Tuning a nanobody against a 2Fe-2S ferredoxin

The starting design was a 121-residue nanobody modelled against a 2Fe-2S ferredoxin from Alphaproteobacteria, where it sat across a helix and a neighbouring cysteine-rich loop.

Target sequence: MKIFAKDRDGKEIEIEGRDGWTIMEMLREAGLPITAECGGACACATCHVYIDPEWVEKLTPASDMEVDMLDMALAVEPNSRLSCQLTCSEELDGIKVTLAPE

Starting nanobody, numbered sequentially along the chain: QVQLVESGGRLVQTGGSLRLSCAASGDTFSIDYTGWFRQAPGKEREFVAAIFYGRGSIYYADSVAGRFTISRDNAKNTVALQMNSLKPEDTAIYYCAAADRRTRFGYGGYWGQGTQVTVSS

Here is the predicted structure of the unmutated complex.
């Protein structure tokens, strides 16, 4: 499956996702500056991304912990997610994400 | 600035119990959450438990749910982790971490030095 990522400078990159891996893991392997300080445990917000509006309704809703953690992030928007909580699958083929400010 | 100091780590036998404490000092009024993390040799740091100060929400990793309890004493600026039914796989250095609104993106921006927990068979 394909992931379309935009970094904080607006540069776009196409990433080949691995089924069963998180979006955060794919962004890190592609060399994007995503810190993921807690290793994807949803205990930090360093994997914060914006989901393109056309994709927001297709995602599993954020868990209560994800919502609580996002409340601590800067520049939270209705389309904010923690990328460690999004798993690659064929249903998300073509998903578009943008790295949120740190 | 905030400083965190863990205490209470030691050697215990399988099935035993242990209580860790994380003491916060400095400008603690803006701390919004405290979490416990652990790291065994050769492994990535993993989440153990967290308490969020806003809604009072508490979360546990699946591997410790039902055995560990996180609690907060805001009068003392401390957060505790009660660990029961300990197993050898719980052996790790345990870290507390905290974040506040003023250190935006300070995810784990305040970390303690860690306290060693060793569970023998």
């Amino acid at each position: 499956m394909k992931i379309f990522a935009k970094d904080r400078d607006g540069k776009e990159i196409e990433i080949e996702g691995r089924d069963g891996w998180t979006i955060m893991e794919m962004l890190r392997e592609a060399g994007l500056p995503i810190t993921a300080e807690c290793g994807g445990a949803c205990a930090c917000a360093t994997c914060h991304v914006y989901i393109d509006p056309e994709w927001v309704e297709k995602l599993t809703p954020a868990s209560d912990m994800e919502v609580d953690m996002l409340d601590m992030a800067l520049a939270v928007e209705p389309n904010s997610r923690l990328s460690c909580q999004l798993t690659c699958s064929e249903e998300l083929d073509g998903i578009k994400v943008t790295l949120a400010p740190e | 600035q905030v400083q965190l100091v863990e205490s209470g780590g030691r050697l215990v036998q399988t099935g035993g119990s242990l209580r860790l404490s994380c003491a916060a000092s400095g400008d603690t009024f803006s701390i919004d959450y405290t979490g416990w993390f652990r790291q065994a040799p050769g492994k990535e740091r993993e989440f153990v438990a967290a308490i969020f100060y806003g809604r009072g929400s508490i979360y546990y990793a699946d591997s410790v749910a039902g055995r560990f309890t996180i609690s907060r004493d805001n009068a003392k600026n401390t957060v505790a982790l009660q660990m029961n039914s300990l197993k050898p796989e719980d052996t790790a250095i345990y870290y507390c971490a905290a974040a506040d609104r003023r250190t935006r993106f300070g995810y784990g921006g305040y970390w303690g030095q860690g306290t060693q927990v060793t569970v023998s068979s």

The binder's CDR2 faced the helix, with Arg55, Ser57 and Tyr59 making polar contacts to target Asp68. Binder Tyr33 and Phe52 lay against target Met69 and Met72, while framework residues and CDR3 covered the adjacent loops. All structures and binding effects here were computed, not measured.

The first mutant, Y33M/Y59L, underperformed the starting design in silico. Both tyrosines had hydrogen-bonded to the target's backbone, a job their nonpolar replacements could not take over. No reliable pose emerged, and the start remained the parent sequence, the best design so far.

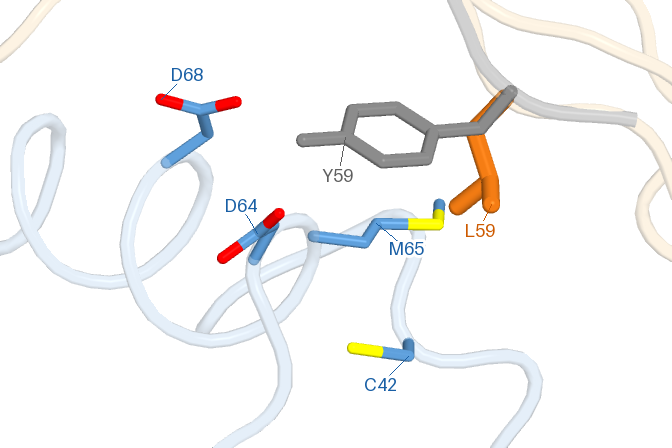
Y59L overlaid on the parent's pose, with the old side chain gray, the new one orange and target Asp64, Met65 and Asp68 blue. These views use one predicted model apiece and draw its polar contacts as dashes; a bond that most other predictions lack is treated as absent in the text.

A50F decreased predicted affinity. Binder Ala50 had made no steady target contact, and the mutant could not be placed confidently. A phenyl ring may have been too bulky there.

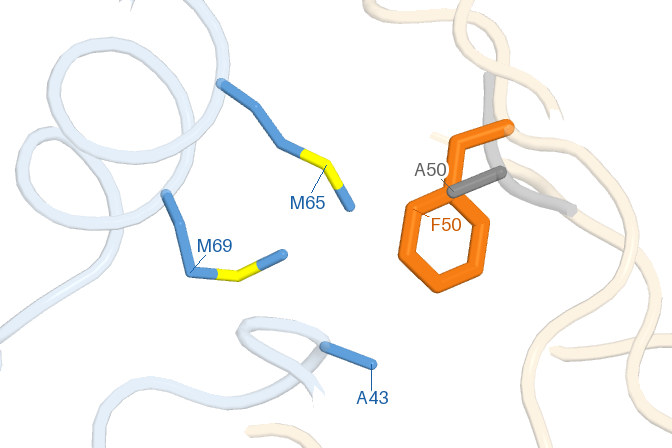
A50F near target Ala43, Met65 and Met69.

D32P/Y107F/G108Y was predicted to stabilize the complex and became the parent sequence. Binder Pro32 rested on target Met72, and Phe107 moved from target Cys44 and Ala45 toward Thr35, Glu37 and Glu102. Where glycine had only grazed the target, Tyr108 packed against and hydrogen-bonded to target Glu37 and Ala43. The unchanged binder Gly106 also gained backbone-to-backbone hydrogen bonds with target Ala45 and Met72. CDR3 apparently fitted more closely, though no single substitution could be credited.

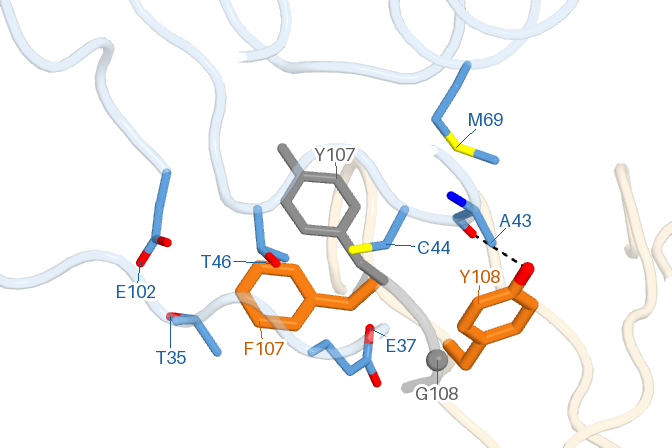
Y107F/G108Y among target Thr35, Glu37, Ala43, Thr46 and Glu102.

With R55N/G106L/F107L, predicted affinity decreased sharply. No dependable pose was found, but asparagine could not keep Arg55's salt bridge to target Asp68, and the leucines may have disturbed the fit of CDR3.

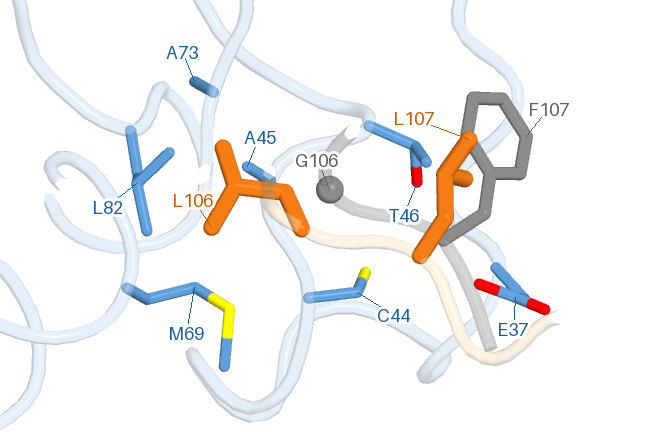
G106L/F107L overlaid on the parent's pose, near target Glu37, Ala45 and Thr46.

P32W/R101W/G106V underperformed badly in silico, leaving the binding mode unresolved. All three original residues had been near target Met72, so larger side chains plausibly overcrowded that area.

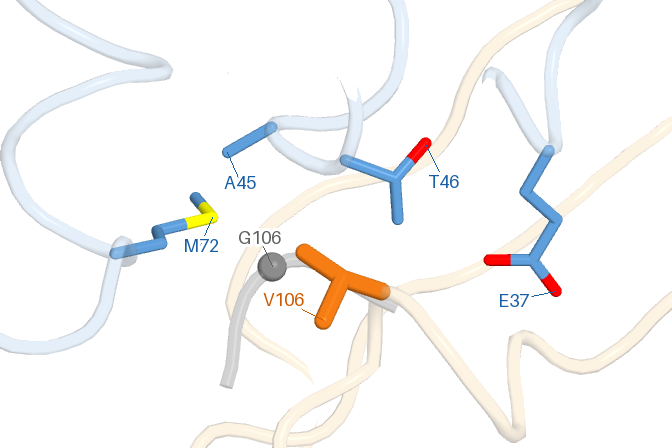
G106V beside target Ala45, Thr46 and Met72.

Y59L/G106H was predicted to destabilize the complex severely, and its placement was uncertain. Leucine lacked the hydroxyl that Tyr59 had offered target Asp68, while histidine may have kept the binder's backbone from reaching target Ala45 and Met72.

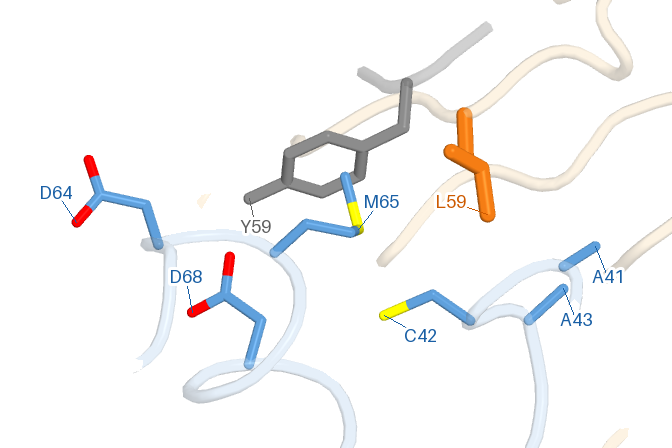
Y59L facing target Asp64, Met65 and Asp68.

The single substitution D100S decreased predicted affinity. Neither residue touched the target steadily, but binder Phe107 lost its packing against target Glu102, suggesting that the aspartate helped shape CDR3.

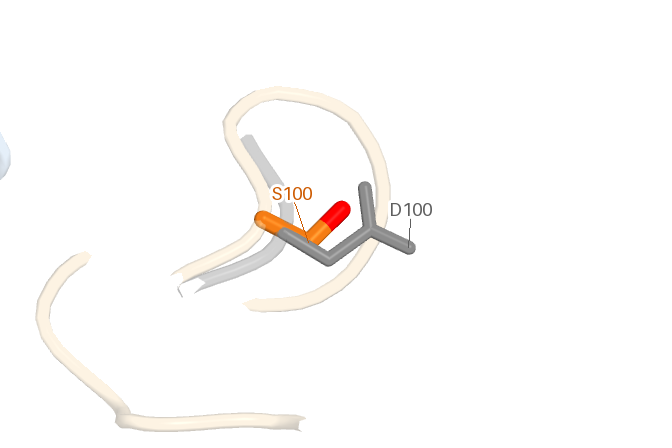
D100S, with no target residue close enough to draw.

G54S/F107K/Y108G underperformed the parent sequence by a wide margin in silico. Binder Gly54 had made no steady contact, whereas both aromatic residues had leaned on target Glu37 and its surroundings. Losing them was a likely cause, although no trustworthy pose confirmed it.

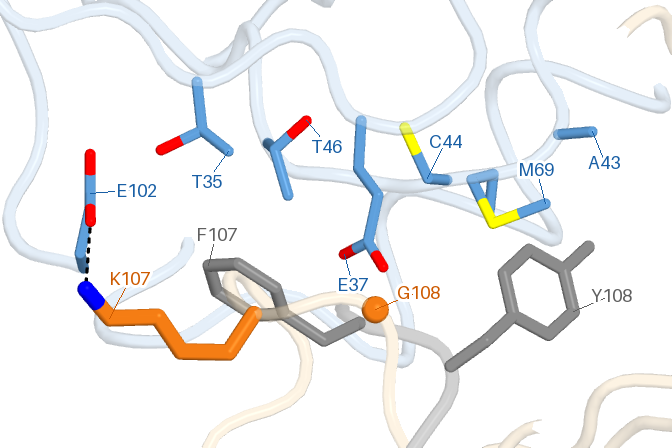
F107K/Y108G near target Thr35, Glu37, Ala43 and Thr46.

F52Q was predicted to destabilize the complex. Binder Phe52 had covered target Asp68, Met69 and Met72, but glutamine only brushed Asp68 and Met72, and binder Tyr59 lost some helix contacts too. This methionine-rich patch seemed to prefer a hydrophobic ring to a polar amide.

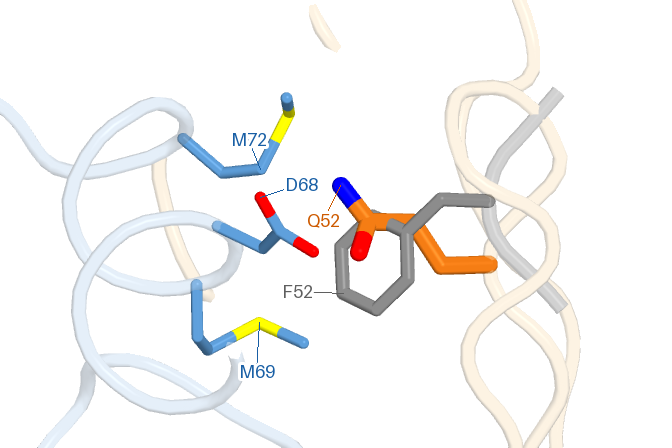
F52Q opposite target Asp68, Met69 and Met72.

Predicted affinity decreased steeply for Y59H/F105I/G106Y. Binder Tyr59 had held the helix, Phe105 had rested on target Ala73 and Leu74, and Gly106 had paired with the target's backbone. The pose was unresolved, and the three effects could not be separated.

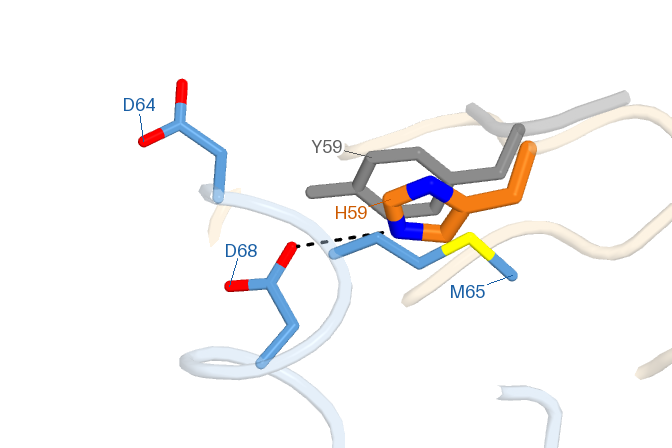
Y59H beside target Asp64, Met65 and Asp68.

Y59I underperformed in silico. The tyrosine's hydrogen bonds to target Asp64 and Asp68 disappeared, and the binder shifted, with isoleucine settling on target Ala41, Ala43 and Met65. New contacts formed elsewhere, but apparently did not make up for a ring that both packed and hydrogen-bonded.

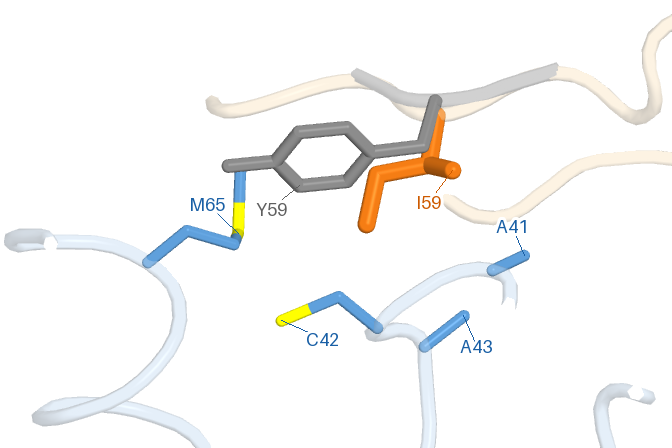
Y59I near target Ala41, Ala43 and Met65, with the parent overlaid on the new pose.

R55K increased predicted affinity and was carried into the parent sequence. Lysine kept the salt bridge to target Asp68 while giving up arginine's packing against it. The contacts did not explain the gain.

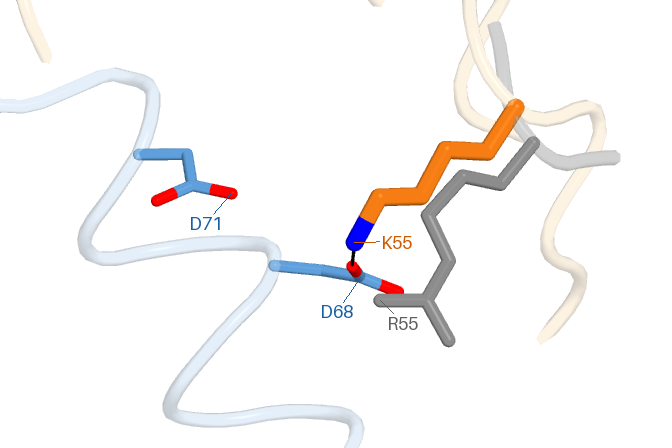
R55K alongside target Asp68 and Asp71.

G106L/F107H was predicted to destabilize the complex greatly and gave no convincing pose. Leucine added bulk where the two backbones had met, and histidine offered a smaller, more polar ring to target Thr35 and Thr46. Either could have hurt.

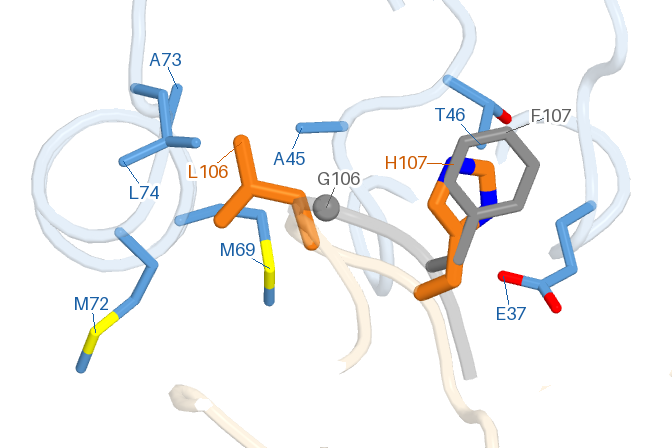
G106L/F107H among target Glu37, Ala45, Thr46 and Met72.

Y33W brought a large decrease in predicted affinity. Tyrosine had touched both target Met69 and Met72, but tryptophan kept only Met69. The pose shifted and binder Phe52 lost both methionines, as though the larger ring had pushed it away.

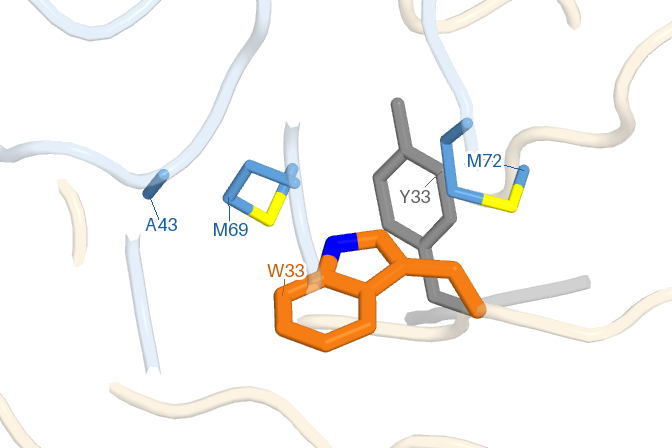
Y33W next to target Ala43, Met69 and Met72.

In silico, Y108K/G109A underperformed heavily. Binder Tyr108 had engaged target Glu37, Ala43 and Cys44, whereas lysine found no steady partner and Ala109 merely grazed Glu37. The binder changed position, probably because it had lost the tyrosine's hold on the loop.

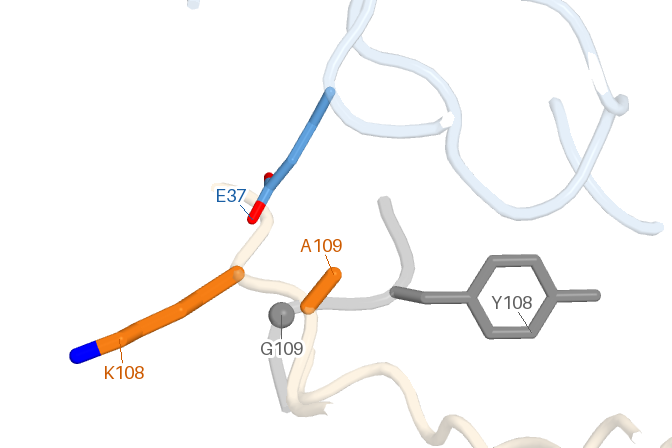
Y108K/G109A near target Glu37, with the parent overlaid on the new pose.

P32I/F107E was predicted to destabilize the complex strongly. The model could not settle on a pose, but binder Phe107 had lain against target Glu37 and Glu102, where another negative charge would probably be repelled. Replacing Pro32 beside target Met72 may also have mattered.

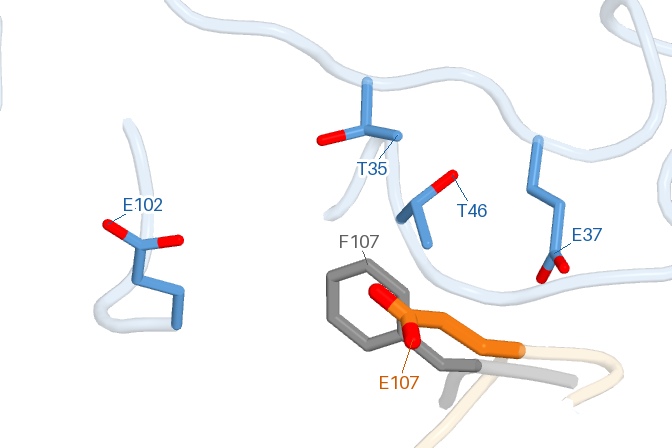
F107E amid target Thr35, Glu37, Thr46 and Glu102.

For Y33F/Y108G, predicted affinity decreased greatly, and no clear binding mode remained. Phenylalanine preserved a ring for the target's methionines, so removing the Tyr108 side chain from the target's loop was the likelier cause.

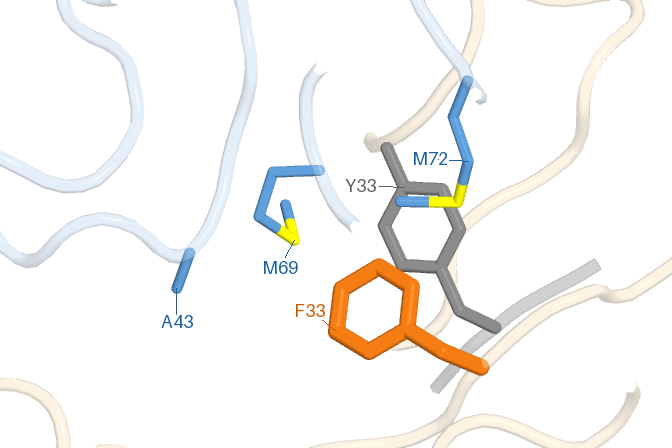
Y33F beside target Ala43, Met69 and Met72.

Y59L/F105M/G106S substantially underperformed in silico and could not be positioned reliably. It changed the binder's aromatic partners for target Asp68 and Leu74 along with the backbone-pairing glycine, so whether a small serine alone would fit stayed unknown.

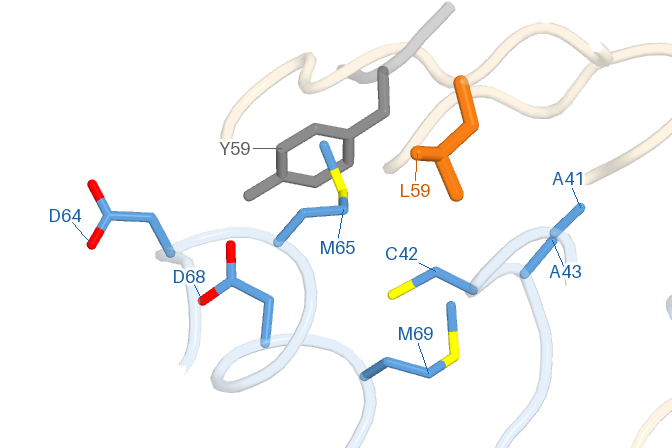
Y59L near target Ala43, Asp64, Met65 and Asp68.

Y33M/A99M greatly outperformed the parent sequence in silico and replaced it. Binder Ala99 had made no steady contact, but Met99 reached target Cys44, Met69 and Met72, while Met33 only skimmed the methionines that tyrosine had covered. Binder Arg104 also gained a salt bridge to target Glu102. Met99 seemed to take over the hydrophobic patch, perhaps using room freed at position 33, though neither substitution was tested alone.

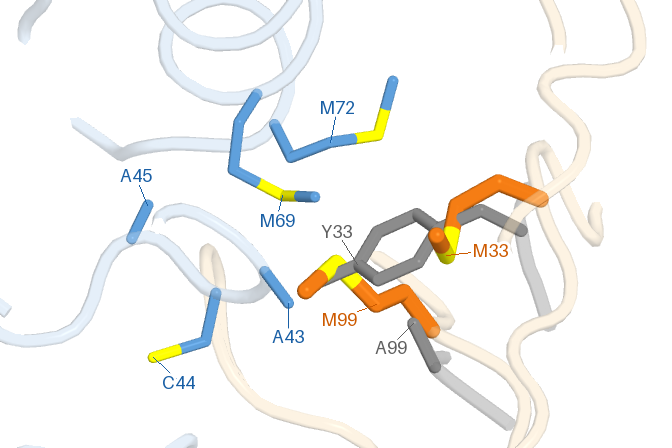
Y33M/A99M around target Cys44, Met69 and Met72.

The best design overall was D32P/Y33M/R55K/A99M/Y107F/G108Y, which far outperformed the start in silico and had a confidently predicted interface.

Final sequence: QVQLVESGGRLVQTGGSLRLSCAASGDTFSIPMTGWFRQAPGKEREFVAAIFYGKGSIYYADSVAGRFTISRDNAKNTVALQMNSLKPEDTAIYYCAAMDRRTRFGFYGYWGQGTQVTVSS

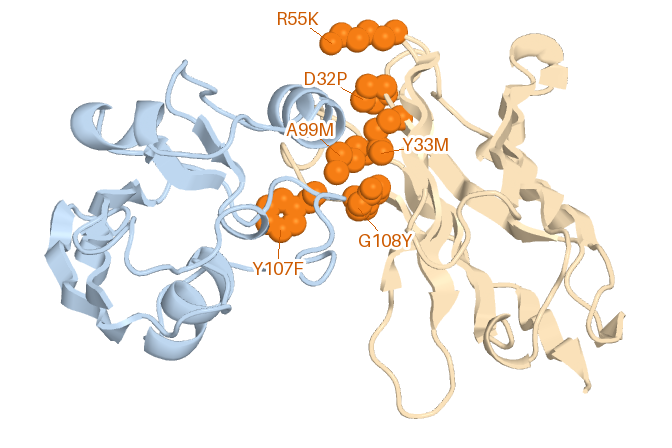
The final complex, with the target pale blue, the binder pale orange and side chains that differ from the start as orange spheres.

Along the target's helix, the predictions favored polar partners for Asp68: a positive charge at binder position 55, with lysine ahead of arginine, and hydroxyls from Ser57 and Tyr59. For target Met69 and Met72 they favored hydrophobic cover from binder Pro32, Phe52 and Met99, the last paired with Met33.

Across the target's loops, they favored rings at binder Phe105, Phe107 and Tyr108, supported by framework Phe37 and Phe47 and by Arg104's charge opposite target Glu102. Binder Gly106 let the backbones meet, and every mutant that replaced it fared far worse, though always alongside other substitutions.

The predictions argued against extra bulk at binder positions 33 and 50, a polar amide at 52, an aliphatic residue at 59 and, less directly, charges at 107 or 108. They also favored keeping binder Asp100, which seemed to matter without steadily touching the target.